# Designing a minibinder for a Bradyrhizobium DUF1476 protein

Target, a DUF1476 domain-containing protein from Bradyrhizobium sp.: MRDRAERYADNKARRHGTMTTLDKRENAFEAEFAHQEELKFRARERAVRNLAIWAAGRLGKAGDALDAYARDVVDADITSPAIDATIKRVAEVLAPHGIGEKEIRRMMDRLMSAADLELRSPGQPSS

Starting 90-residue minibinder: MNILLLAILRNVLESLFLLKEVEEGNKGLSENFKKAAEEFKKELEKIKEEVKKELKKPEPDKEAVEDLYERERFVREDIMAEIKKLEEAQ

Modelled complex:
């Protein structure tokens, strides 16, 4: 296997040089990879936002307090290495209300599935 | 907000976490794997700092973001290839 630096340099030169028909097809594949990466990111953050809204409702938050909590949870998730950290954070605040990590993970799984379906619709409903 | 930049940052953090978990969960890792993992971590930290710099800009440079994504994707693919080698050695 060619090393990573070599593959990267080849791809960068291809993108900046005069393009052939084959080069245009490879650039289309790279754009599709980036697009799918964006969809994956959006789906997770949509699901995290909805989880935070659900949790805020259980905590009795409304209006600005709900918005602030949801923003804090989403902002923290953006820099989280794994979803487990976000689930644990939400579980910490919901524990006094009898809602544990297992229920939160089930809710998150449902919200991820819903977000994936919503974001894969033709015409992209968000913009 | 640039969604791709945020996705790159997330992927870097997830890869660093994965490498940590693999190293903690496997007591007999080869020296070749340990060396490769250190190289991966070094590149991932470099990408992370460059992503943070682009995120501070009012308008990130499109070519810079695309280059960061490709660098991140290639290192992530190499990490997964090395992990596959570990699994096949069992």
């Amino acid at each position: 296997m060619r090393d990573r630096a070599e593959r990267y340099a080849d791809n960068k030169a291809r993108r900046h040089g005069t393009m052939t028909t084959l080069d245009k097809r490879e650039n289309a594949f790279e754009a599709e990879f980036a697009h799918q990466e964006e969809l994956k990111f959006r789906a997770r953050e949509r699901a995290v936002r909805n989880l935070a809204i659900w949790a805020a409702g259980r905590l009795g938050k409304a209006g600005d307090a709900l918005d602030a909590y949801a923003r804090d949870v989403v902002d923290a998730d953006i820099t989280s290495p794994a979803i487990d950290a976000t689930i644990k954070r939400v579980a910490e605040v919901l524990a006094p209300h009898g809602i544990g990590e297992k229920e939160i993970r089930r809710m998150m799984d449902r919200l991820m599935s819903a977000a994936d379906l919503e974001l894969r619709s033709p015409g992209q409903p968000s913009s | 907000m640039n969604i791709l930049l945020l996705a790159i940052l997330r992927n870097v953090l997830e890869s660093l976490f994965l490498l940590k978990e693999v190293e903690e969960g496997n007591k007999g890792l080869s020296e070749n794997f340990k060396k490769a993992a250190e190289e991966f971590k070094k590149e991932l930290e470099k990408i992370k700092e460059e992503v943070k710099k682009e995120l501070k800009k009012p308008e990130p440079d499109k070519e810079a973001v695309e280059d960061l994504y490709e660098r991140e994707r290639f290192v992530r693919e190499d990490i997964m290839a090395e992990i596959k080698k570990l699994e096949e050695a069992q």

The site is mostly helical. Binder helix 1 faces target A34 to E45 and D77 to A82, while helix 3 faces the target's basic R4 to R15 stretch and E30 to E37.

No binder here has been made or assayed; all structures and outcomes are computed. Each candidate modifies the reference, the best design so far, and its substitutions carry forward only if it becomes the reference. Residues belong to the binder unless marked as the target's.

## 1. E39D

Problem: In helix 2, E39 has no lasting target contact. Does shortening it matter?

Solution: Predicted binding is essentially unchanged, and the reference stays. D39 only grazes target R4, suggesting a peripheral position.

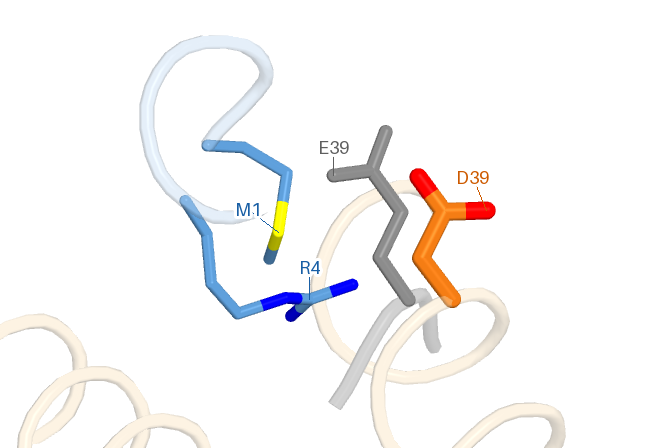
E39D near target M1 and R4, with the old side chain gray, the new orange and target residues blue. Only one of the repeated predictions is pictured each time, with dashes for its possible hydrogen bonds; only those that persist from model to model count as bonds in the text.

## 2. N11H, E14A, D78S

Problem: N11 hydrogen-bonds to target E37, E14 meets target R44 and P81, and D78 pairs with target R4 and R7. What follows from replacing all three?

Solution: A large predicted loss. The binder cannot be placed reliably, plausibly because salt bridges disappear from both helices 1 and 3.

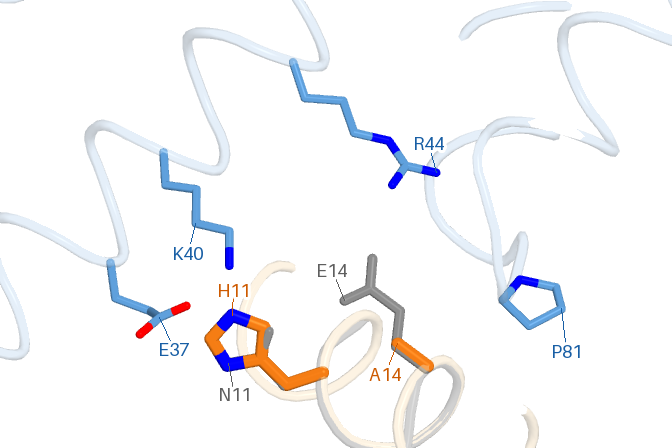
E14A and N11H overlaid on the reference pose, with target E37, K40, R44 and P81.

## 3. D78Y

Problem: In helix 3, D78 forms salt bridges with target R4 and R7. Can tyrosine substitute?

Solution: This is expected to hurt. Y78 finds no steady partner, suggesting that those arginines favor a negative charge here.

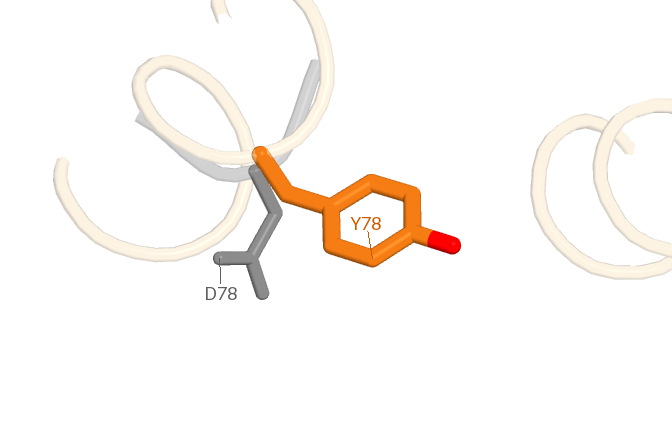
D78Y with the old binder overlaid on the new pose and no target residue near enough to draw.

## 4. L6I

Problem: In helix 1, L6 rests against target F41. How does its isomer fare?

Solution: It gives a far poorer predicted binder, with uncertain placement. Branching nearer the backbone may disturb the helix or its fit, but no contacts explain the severity.

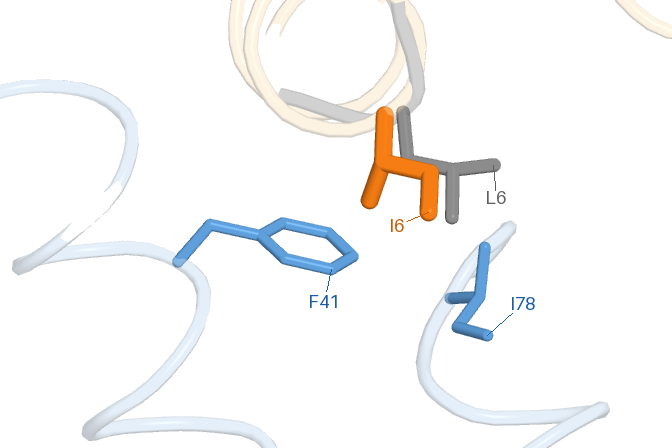
L6I overlaid on the reference pose, with target F41 and I78.

## 5. N11D, E63A, E70D

Problem: N11 bonds to target E37, E63 brushes target H16, and E70 meets target Y8 and R15 near target E30. What do these substitutions do?

Solution: They are expected to hurt greatly, leaving no dependable pose. D11 may repel target E37, though its effect is not isolated.

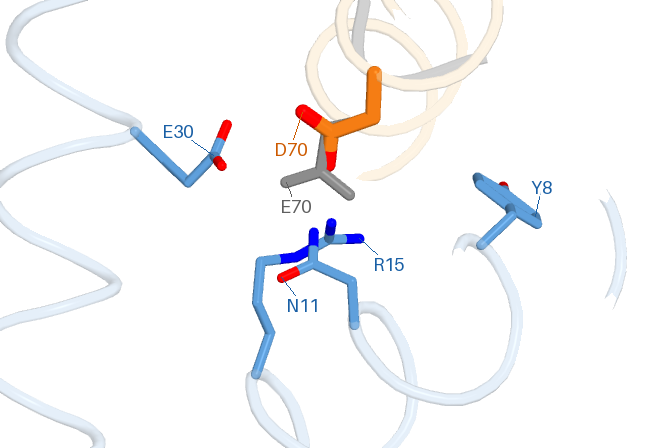
E70D overlaid on the reference pose, with target Y8, N11, R15 and E30.

## 6. A7L, E70Q, F74S

Problem: A7 touches target F41, E70 pairs with target R15, and F74 lies against target R4, R7 and Y8. How does this candidate compare?

Solution: The predicted loss is large, and the pose unresolved. Leucine might crowd target F41, while serine offers little packing surface.

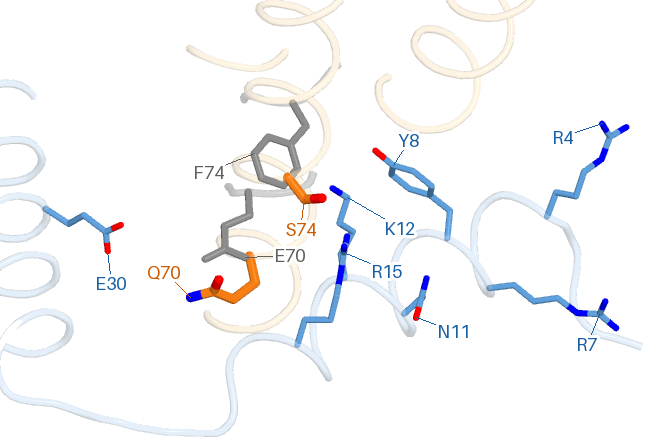
E70Q and F74S with target R4, R7, Y8, N11, K12, R15 and E30.

## 7. Y69F

Problem: In helix 3, Y69 contacts target F33, A34 and E37, hydrogen-bonding to the target's F33 backbone and E37. What happens without its hydroxyl?

Solution: A predicted gain makes this the reference. F69 keeps the same packing partners. The ring apparently suffices, and the hydrogen bonds may not repay the cost of stripping water from the hydroxyl.

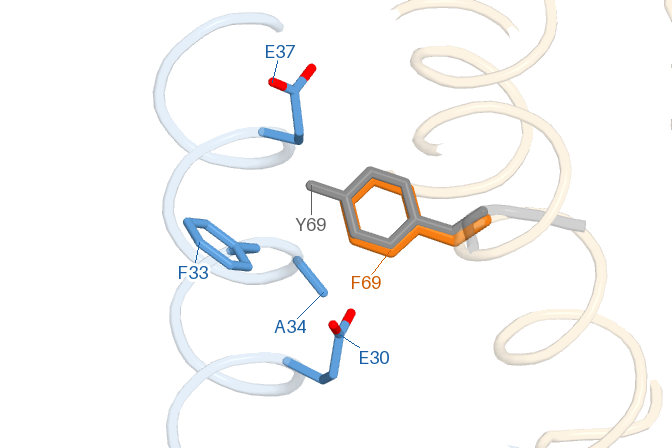
Y69F with target E30, F33, A34 and E37.

## 8. R10V, E63D, D78Q

Problem: R10 lies along target F41 and R44 and pairs with target D77. E63 bonds to target H16, and D78 to target R4 and R7. What is the combined effect?

Solution: A much poorer predicted binder, without a trustworthy pose. Removing the charges at 10 and 78 probably sacrifices useful salt bridges.

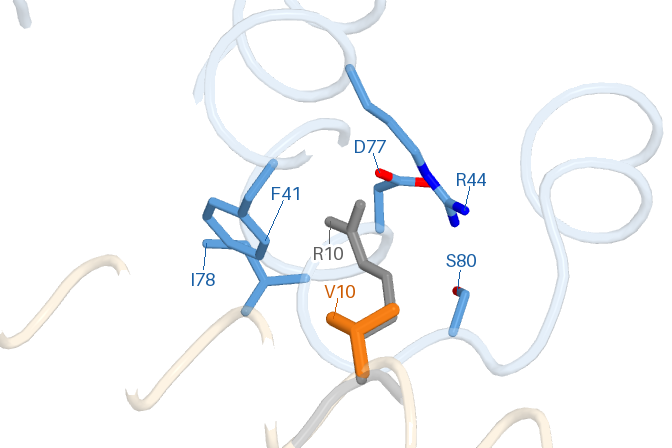
R10V overlaid on the reference pose, with target F41, R44, D77, I78 and S80.

## 9. E70Y, V75Q, R76S

Problem: In helix 3, E70 meets target Y8 and R15, V75 touches target R4, and R76 grazes target E37. How do their replacements fare?

Solution: Together they bring a predicted loss. Y70 contacts target Y8, N11 and R15, Q75 hydrogen-bonds to target R4, and S76 is unpartnered. Target R15 loses salt bridges from both 67 and 70, a possible cause.

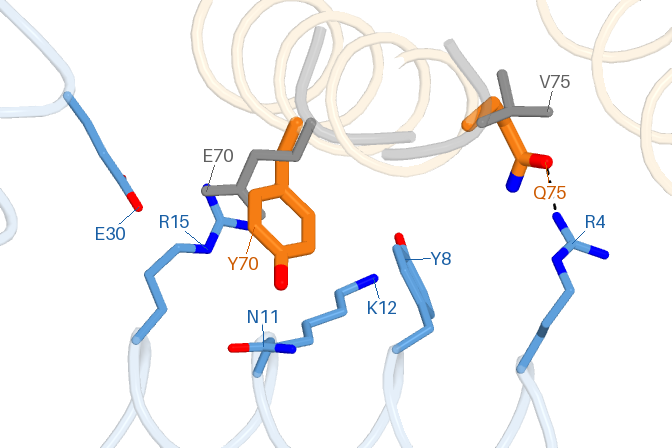
E70Y and V75Q with target R4, Y8, N11, K12, R15 and E30.

## 10. R10K, F74D, V75T

Problem: R10 spans target F41, R44 and D77, while F74 and V75 both touch target R4. What does this combination do?

Solution: It is expected to hurt badly. K10 still pairs with target D77 but leaves target F41, and D74 and T75 merely skim target R4. Lost packing is a likely explanation.

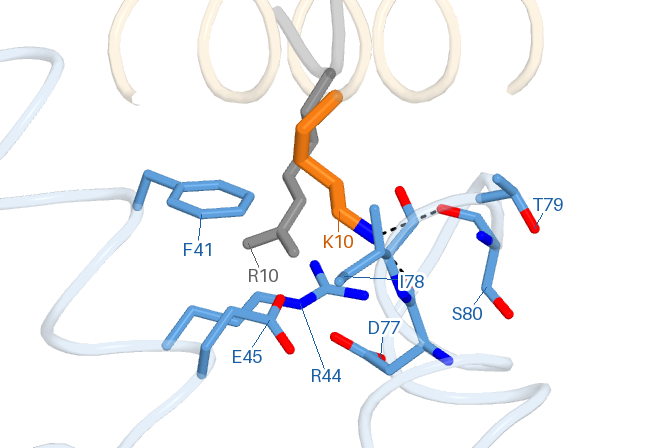
R10K with target F41, R44, E45, D77, I78, T79 and S80.

## 11. R10K, F69Y, V75I

Problem: R10 reaches target F41 and D77, F69 covers target F33, A34 and E37, and V75 meets target R4. Do conservative substitutions matter?

Solution: The candidate is a poorer predicted binder. K10 trades target F41 and the salt bridge for backbone hydrogen bonds, Y69 bonds to target F33's backbone, and I75 retains target R4. Lysine and the restored hydroxyl may both contribute.

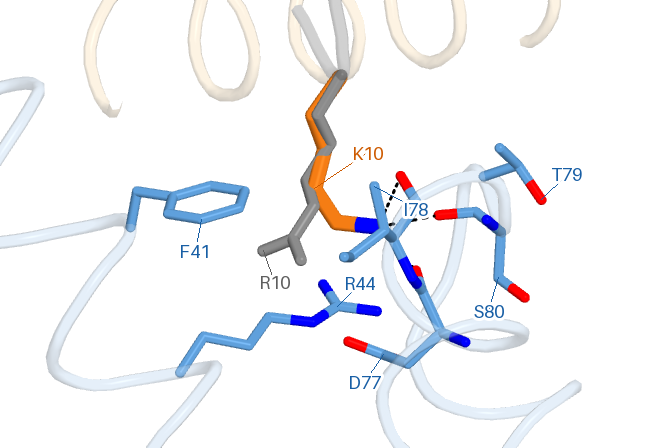
R10K with target F41, R44, D77, I78, T79 and S80.

## 12. E70S

Problem: E70 touches target Y8 and pairs with target R15, but sits near the like-charged target E30. What does serine change?

Solution: Predicted binding holds about level, so the reference stays. S70 only brushes target E30; lost attraction and relieved repulsion may cancel.

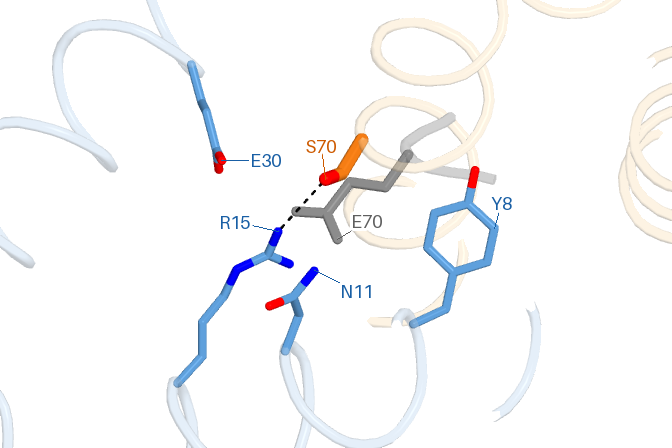
E70S with target Y8, N11, R15 and E30.

## 13. L4I, R10Y, V75W

Problem: L4 contacts target A34 and E38, R10 pairs with target D77, and V75 touches target R4. How do an isomer and two aromatics fare?

Solution: They bring a large predicted loss and no reliable placement. Losing R10's charge or adding bulk could be responsible.

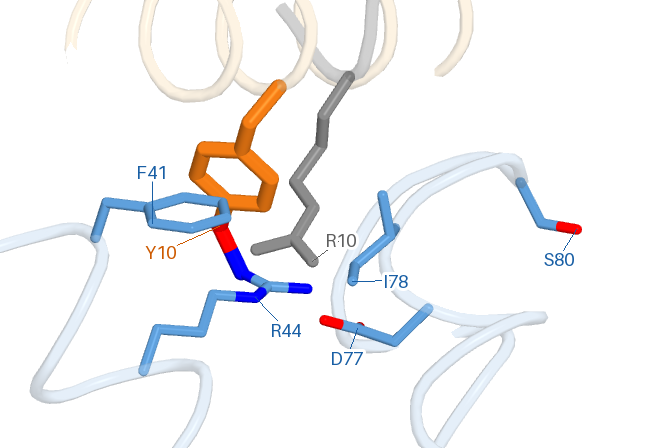
R10Y with target F41, R44, D77, I78 and S80.

## 14. E66R

Problem: In helix 3, E66 lacks a steady target partner. What does reversing its charge do?

Solution: The prediction hardly moves, and E66 stays. R66 hydrogen-bonds to target N27 and pairs with target E30, perhaps offset by repulsion from target R15.

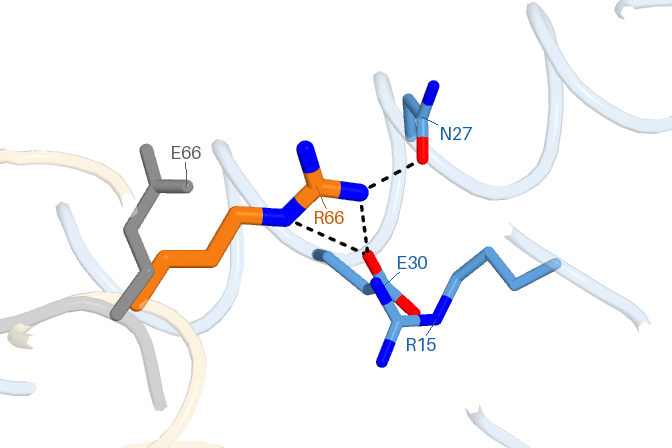
E66R with target R15, N27 and E30.

## 15. M1S, E43D, F74I

Problem: Terminal M1 has no lasting contact, E43 in helix 2 grazes target R4, and F74 meets target R4, R7 and Y8. What do smaller residues do?

Solution: They are expected to help, and this becomes the reference. D43 forms a salt bridge with target R4 and a hydrogen bond with target Y8. I74 keeps F74's partners, and S1 stays free. D43's bonds may explain the gain, but no substitution is isolated.

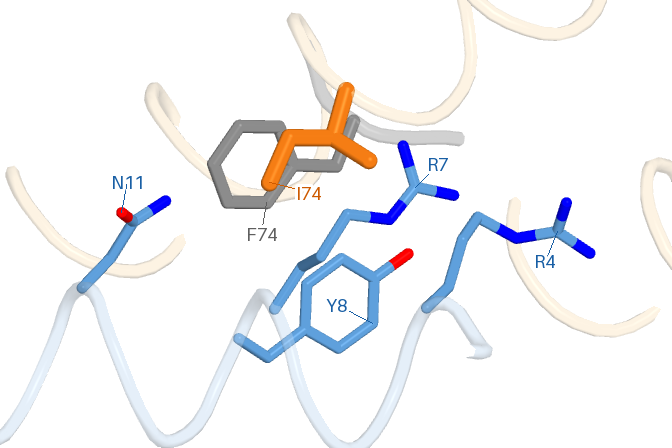
F74I with target R4, R7, Y8 and N11.

## 16. E14K, F40L, V75T

Problem: E14 pairs with target R44, F40 rests on target R4, and V75 skims target R4 and Y8. What follows from these substitutions?

Solution: The predicted loss is large. K14 only grazes target P81, L40 retains target R4, and T75 brushes it. Replacing a salt bridge with like charges probably contributes.

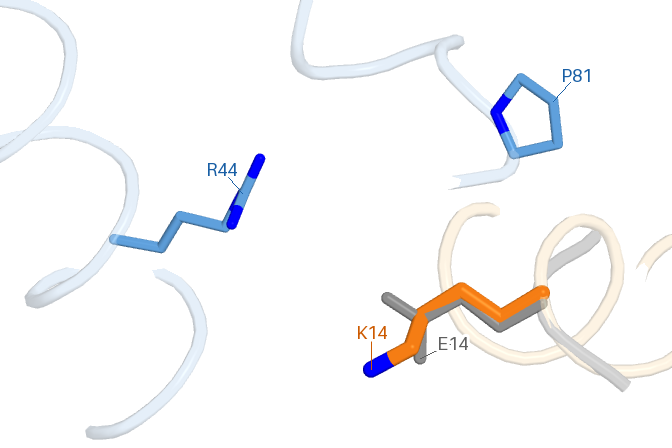
E14K with target R44 and P81.

## 17. E39D, F40L, V75T

Problem: F40 contacts target R4, which E39 and V75 touch lightly. How do F40L and V75T fare alongside E39D?

Solution: This is a poorer predicted binder, although D39 pairs with target R4, L40 keeps its contact, and T75 hydrogen-bonds to target Y8. The contacts do not explain the loss. Its smaller size suggests that E14K adds harm in candidate 16.

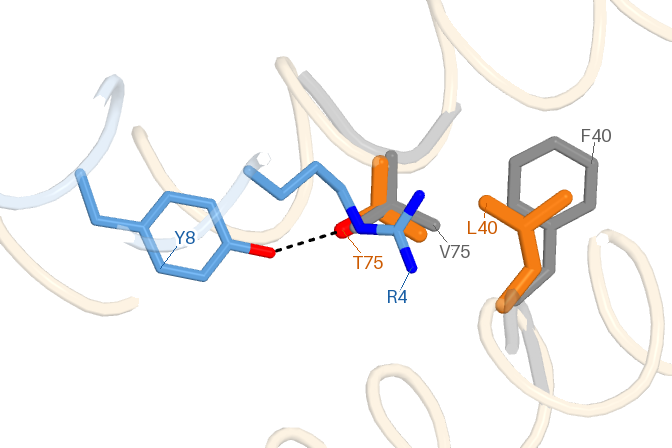
V75T and F40L with target R4 and Y8.

## What the target wants

Candidate 15, carrying M1S, E43D, Y69F and F74I, is the best overall and a far better predicted binder than the start.

Final sequence: SNILLLAILRNVLESLFLLKEVEEGNKGLSENFKKAAEEFKKDLEKIKEEVKKELKKPEPDKEAVEDLFERERIVREDIMAEIKKLEEAQ

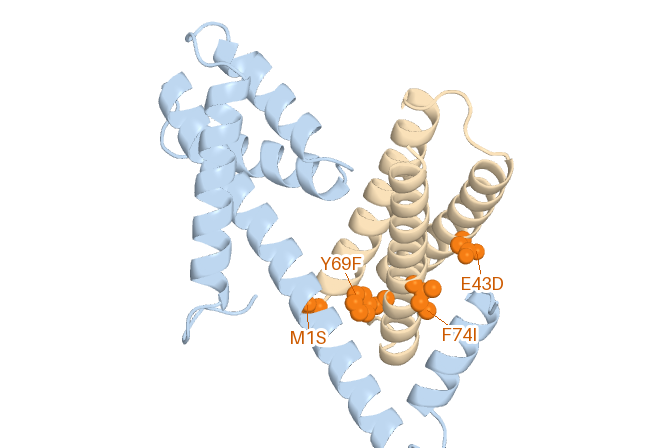
The final complex, with the target pale blue, the binder pale orange and side chains differing from the start as orange spheres.

On helix 1, the predictions favor nonpolar I3, L6 and A7 around target F41, with leucine preferred to isoleucine at 6. They also favor keeping R10 for target F41, E45 and D77, N11 for target E37, and E14 for target R44, although that evidence comes from combined substitutions.

On helix 3, they favor phenylalanine at 69 against target F33, a sizeable hydrophobic residue at 74, and aspartate at 78 facing target R4 and R7, probably supported by D43 on helix 2. Positions 39, 66 and 70 tolerate the single substitutions tried.

The predictions argue against removing the charges at 10, 14 and 78, placing small polar residues at 74, or assuming that a conservative substitution or an extra hydrogen bond is harmless.